The target is peptidase M54, possibly a single domain of the bacterial protein: MIRIVTLSEFPPDVIDFVTRRLHAAYGMGCELEGEGEIPADALDDEQSAYDAVKVVDEMDDDVTLYADDKIVYLTNEPLTAPPGPMGRGPVDGYAQYGGGKALVTAHGLPDKGLPLEVGLAKRAAHYVGHLWDLHHCFDPRCAMHPGWSPGFAAYPEVALCLFDREKSERKIKLGSS

The starting binder is a 72-residue minibinder with three helices: MKTMTREELLEEIRKLEEQLAKEEEKIKGLPFKKYEEPENSAIEQNIYKVLSPEGARVYLMRSHIRHMKERL

Co-folded model of the target and the binder:
């Protein structure tokens, strides 16, 4: 099951669109689980954005996970990566490869040339893919294609390429046994 | 539900390697740092930010080909 937790207000039809597209992309049930609030202490004042890793880490204590469930947190707030060897800066989401939780933002989507619900569904599908240990894909029609690419806006489909779909099905099957 | 055959996967890899060679020529002689497989997607997004657009494409293509080959 893919469980959606909103950390900002979203129109119900946007959430319905995202859940239907995630279900279609992964062949898994997808439901709005509930609402929460983005942790204020995760705000990075220098970046004027929330530290995506810290947000997800602080949400661990607020949610009960089943062994095969994935959680997707949705926000409208700007996100930043934590400091690392390459510095820090804006990100459109966060997931640990093979993990159980992802965070996705709608921030910046109005400038991408797609309807909000489509862009958000594409981002959500991308980070759910990371939770199933999918990595970035060069095919611009694949949800695993990176969001910084011009290909993000060129293709409104919320789907995996054949390679990544086959890999995700294998990973889901192993996790559900 | 269609799956990729080994032959289809090899052909896709061949196409991407040919395209990669063209992209690598564009950055020949420029500094290009190899990066270890990142632990999470936020770290990987930062890698793309310090690369030129051409460097980011080369990084992405190398990564994707590596993961396709792991399936062989």

The site is built largely from target loops. Binder helix 2 lies against the stretch from M86 to Y97 and reaches the target's H130, H136 and W148. Helices 1 and 3 share a hydrophobic patch formed by target F138, L162 and F163, with the charged E166 and R170 at its edge. However plausible they look, the structures and binding effects described here are computed predictions, not measurements.

Each round alters the best design so far, the parent sequence. Round 1 tries E37K, E44V, H64R and R71K against the target: probable impairment. In the parent, E37 hydrogen-bonds to target H135, and E44 to target Y97 and H136, bonds a valine side chain cannot make. H64 and R71 both touch target F163. The variant cannot be placed reliably, and no single change can be blamed.

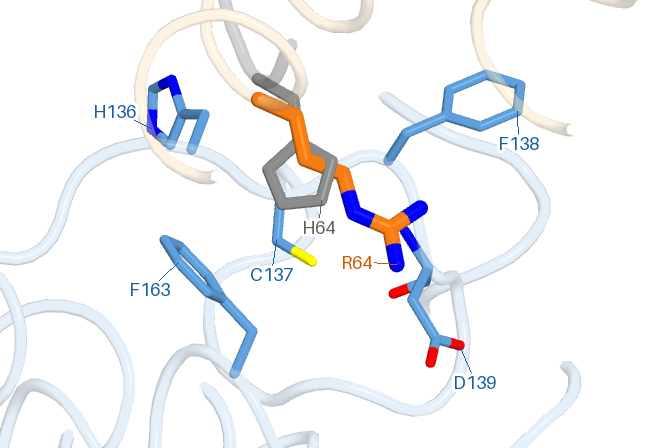
H64R overlaid on the parent's pose near target C137, F138 and F163, with the old side chain gray, the new one orange and target residues blue. These views use one predicted model apiece and draw its polar contacts as dashes; only those that persist from model to model count as bonds in the text.

In round 2, Q45H, I47W, Y48Q and K49Y appear to leave the modelled binder worse at binding. Q45, Y48 and K49 all supply hydrogen bonds in the parent, with Q45 and K49 reaching the target backbone between G89 and G93. The new contacts are uncertain, but rigid rings may be poor substitutes for flexible polar arms along this loop.

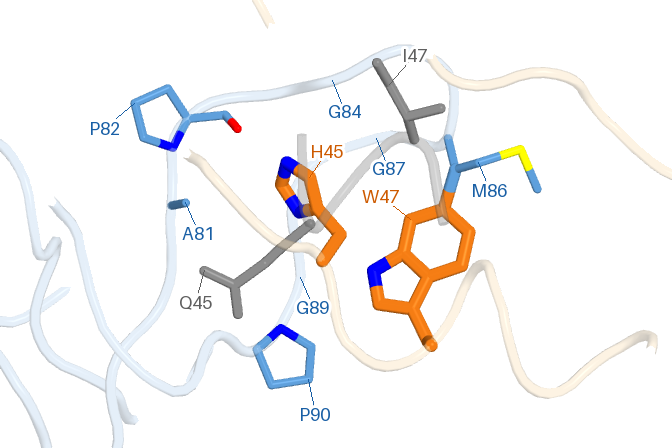
Q45H and I47W beside target P82, M86 and P90.

Round 3 makes K49I alone, and with it the binder's hold is expected to loosen. The lysine hydrogen-bonds to the backbone of target G89 and P90. Isoleucine has no side-chain donor, which could matter in this parent, though there is no dependable pose to check.

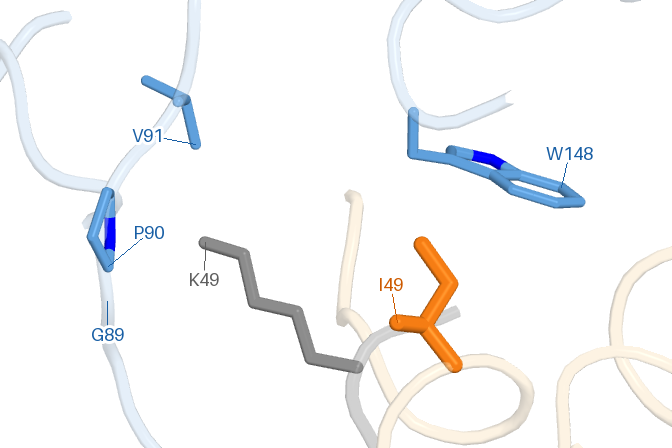
K49I overlaid on the parent's pose near target G89, P90 and W148.

Predicted affinity goes down in round 4, for the E37D, I47H, R57G and M68I variant. Its placement is unresolved, so I can only suggest causes. Aspartate shortens the reach toward target H135, glycine removes a side chain from target F138 and tends to destabilize helices, and isoleucine may fit target F163 less well than methionine.

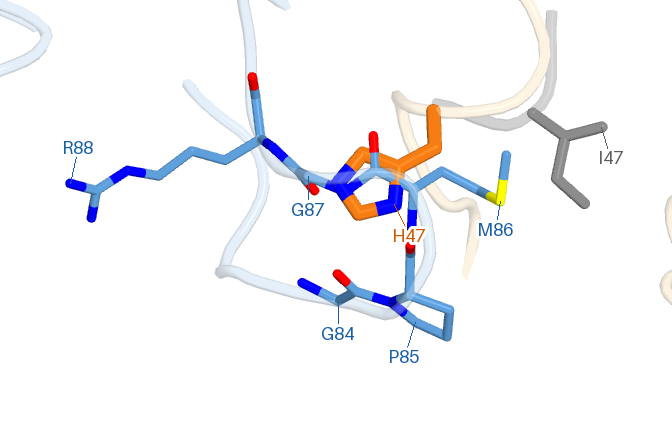
I47H overlaid on the parent's pose beside target P85, M86 and G87.

With S41T, in round 5, computed binding comes out about equal to the parent's. Serine hydrogen-bonds to the backbone of target A95 and rests against Y127 and H130, whereas threonine only grazes target Y97. The contacts don't explain why those losses cost so little. The starting design remains the parent.

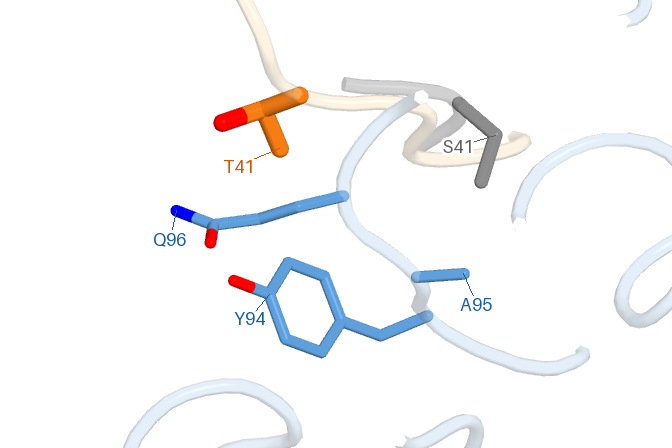
S41T near target Y94, A95 and Q96, with the old binder overlaid on the new pose.

Round 6 tests R71K alone: probable impairment. The arginine, near the end of helix 3, lies on target F163 and forms a salt bridge with E166. Lysine keeps the charge, so I suspect that arginine's broad, flat end matters more, although the variant's own contacts are unresolved.

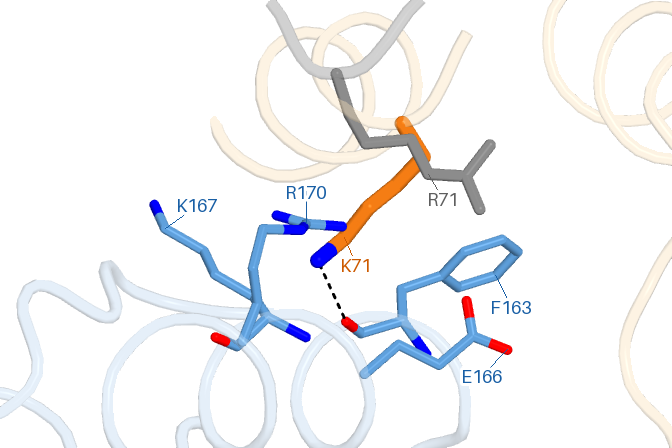
R71K among target F163, E166, K167 and R170.

In round 7, Y48I appears to leave the modelled binder better at binding. This helix 2 position gives up its hydrogen bond to target H136 but stays against H136 and W148, and binder Q45 and K49 now reach W148 too. A more compact hydrophobic side chain may let the helix settle around the tryptophan. Y48I is carried forward.

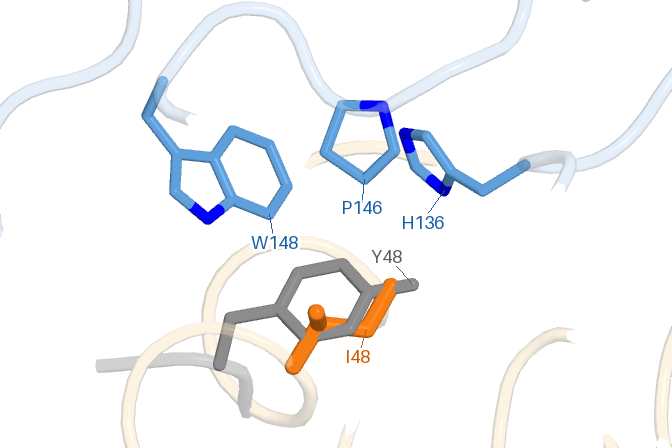
Y48I beside target H136, P146 and W148.

With K2R present in round 8, the binder's grip is predicted to hold. Either side chain merely brushes target E166 from the binder's N-terminal loop, so there is little to gain or lose. The change is not kept.

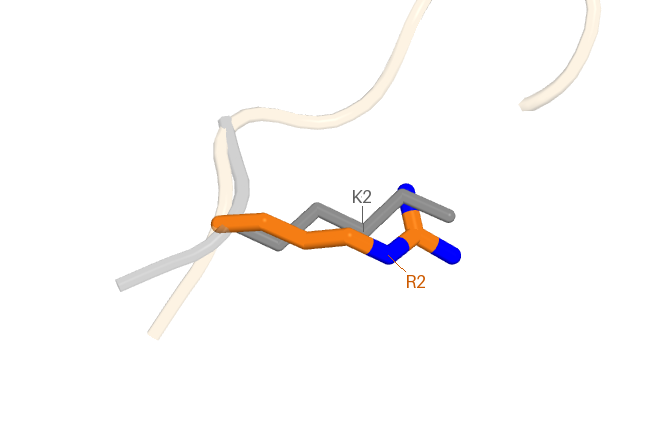
K2R, with no target residue near enough to draw.

Predicted affinity for the M1Y variant of round 9 stays about the same. Tyrosine leans on target E169 as methionine does, and a new contact between binder A42 and target Y94 brings no evident benefit. The parent keeps M1.

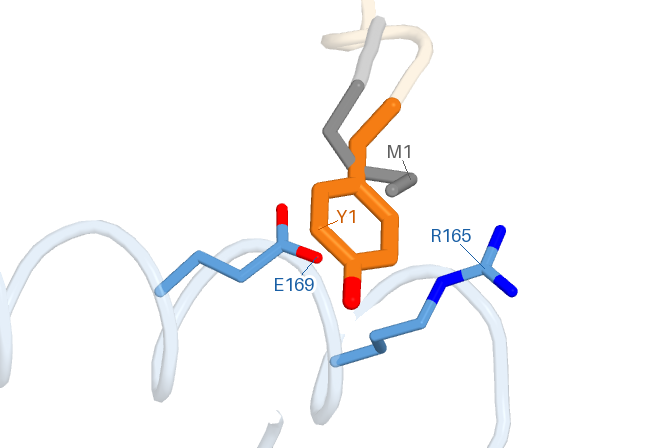
M1Y near target R165 and E169.

With M4N, E44Y and H64F in round 10, computed binding comes out far weaker than for the parent sequence. There, M4 covers target L162 and F163, E44 bonds to target Y97 and H136, and H64 sits against target F138 and F163. No reliable pose emerges. Losing the glutamate's bonds is a plausible cause, as in round 1, but both rounds also replace H64.

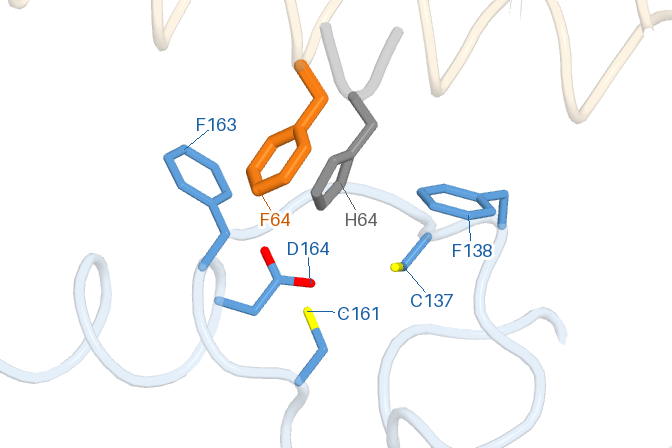
H64F overlaid on the parent's pose near target F138, C161 and F163.

Round 11 brings K2P, E39R, M61Q and H64F to the target: probable impairment. Binder K2 and E39 scarcely reach the target, while M61 and H64 both contact its F138. A polar glutamine or a larger ring could disturb that fit, but the variant's position is too uncertain to tell.

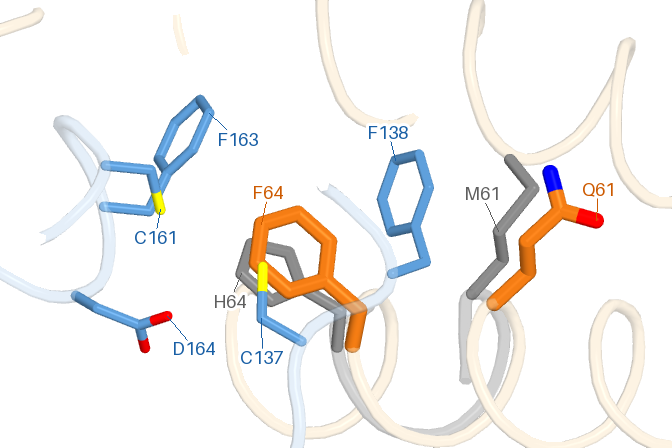
H64F and M61Q near target C137, F138 and F163.

In round 12, L16I, S41D and A42Y appear to make the modelled binder better at binding. Position 16 stays on target F138. D41 loses the serine's bonds to target A95 and lies against Y97 and H130. Where A42 hardly reaches the surface, Y42 spreads across target V53, A81, P82 and Y94. Filling that space looks the likeliest source of the gain, though A42Y is not tested alone. All three changes join the parent sequence.

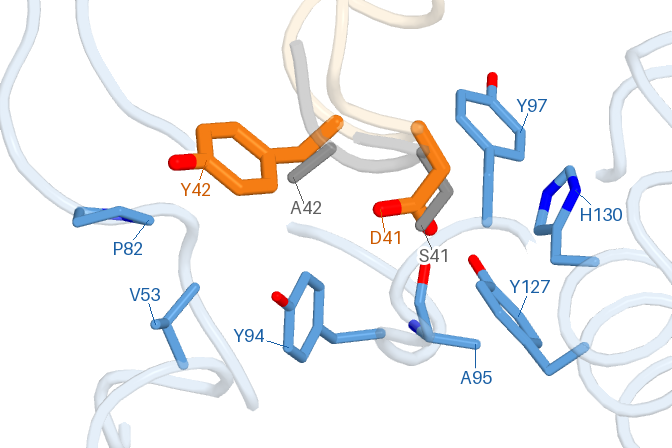
S41D and A42Y among target V53, P82, Y94, Y97 and H130.

Once D41E is present, in round 13, the hold is expected to loosen. The longer acid leaves target Y97 and H130 to hydrogen-bond with H135. Meanwhile binder Y42 loses target V53, and binder Q45 loses its bond to the P90 backbone. The new bond seems to come at the expense of how helix 2 sits, and D41 stays.

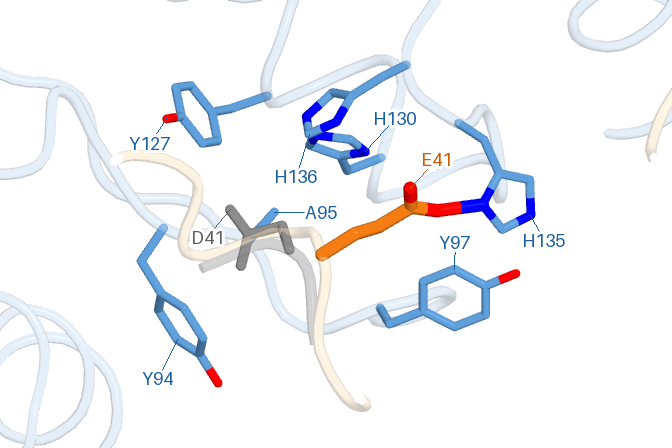
D41E near target Y97, H130 and H135.

Predicted affinity for the I48T variant goes down in round 14. Threonine keeps target W148 but loses H136, and the binder shifts, taking D41 off target H130 and Y42 off target V53. Threonine is branched like isoleucine but smaller and polar. Taken with the earlier tyrosine, this suggests a preference for a medium-sized hydrophobic side chain.

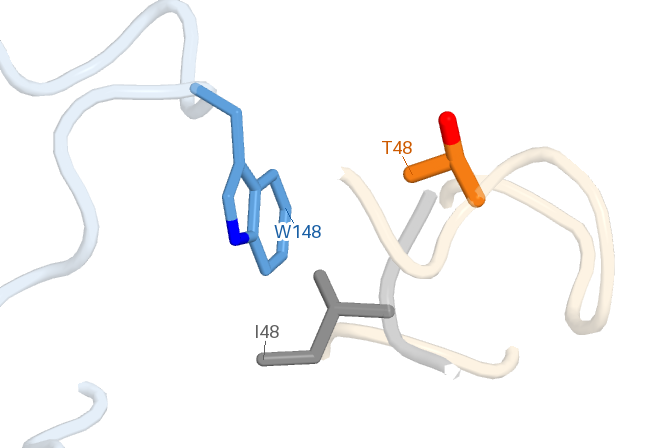
I48T beside target W148, with the old binder overlaid on the new pose.

With R71Y, in round 15, computed binding comes out stronger than for the parent sequence. The salt bridge to target E166 goes, but so does a positive charge close to target R170, and the ring lies against F163, K167 and R170. That fits the lysine result: a flat surface seems more useful here than a charge. R71Y is carried forward.

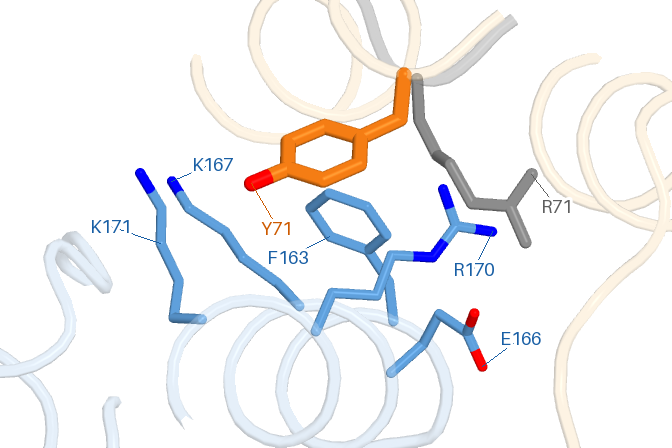
R71Y among target F163, E166, K167 and R170.

Round 16 tries K49M: probable impairment, and a large one. In this parent the lysine rests on target W148, while methionine finds no lasting contact. The binder shifts, and its D41 leaves target Y94 and Y97. Why a side chain of similar length should unsettle so much is not clear from the contacts.

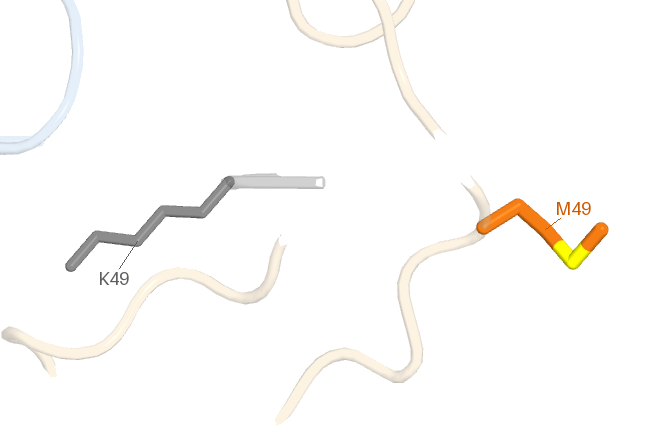
K49M, with the old binder overlaid on the new pose and no target residue near enough to draw.

In round 17, M4Q, E36K, K49M and V50S appear to leave the modelled binder better at binding. This time M49 does lie on target W148. Q4 gives up the methionine's contacts around target L162 and E166, while binder T5 picks up E166 and binder L9 meets L162 and F163, as though helix 1 has reseated. S50 loses target M86, and position 36 has no steady contact before or after. The accompanying changes seem to make M49 acceptable, but I cannot say which is responsible. All four are kept.

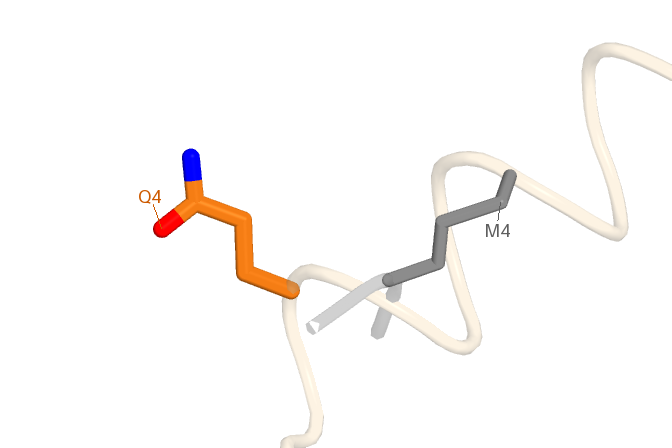
M4Q, with the old binder overlaid on the new pose and no target residue near enough to draw.

That variant is the best overall, with a confidently modelled interface and far better predicted binding than the start: MKTQTREELLEEIRKIEEQLAKEEEKIKGLPFKKYKEPENDYIEQNIIMSLSPEGARVYLMRSHIRHMKEYL

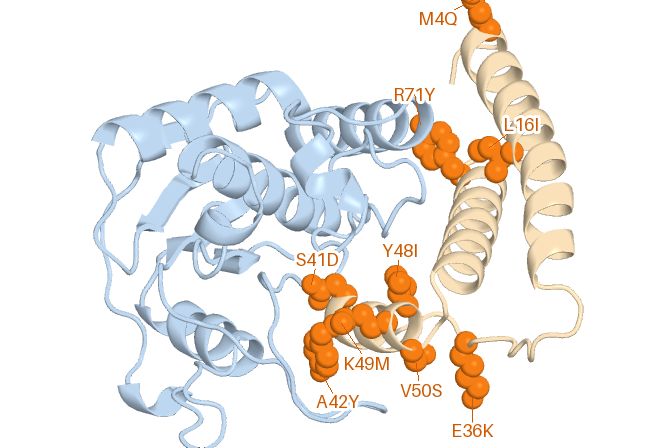
The whole final complex, with the target pale blue, the binder pale orange and side chains that differ from the start as orange spheres.

For this target, the predictions favor well-fitted packing around a few polar anchors. On binder helix 2, that means a medium-sized hydrophobic residue at 48 against target H136 and W148, and probably an aromatic at 42 over target A81, P82 and Y94. A short side chain suits 41, while binder E44 bonds to target Y97 and H136, and binder Q45 to the P90 backbone. On helix 3, tyrosine at 71 does better than either positive residue tried beside target R170. Binder L9, I16, L60, M61, H64 and M68 cover the patch around target F138 and F163, though, like E44 and Q45, none is tested singly.

The predictions disfavor threonine at 48, glutamate at 41, lysine at 71, and the combinations that replace E44 or H64. They also argue against swapping K49 for a hydrophobic residue on its own, since methionine there is tolerated only alongside other changes.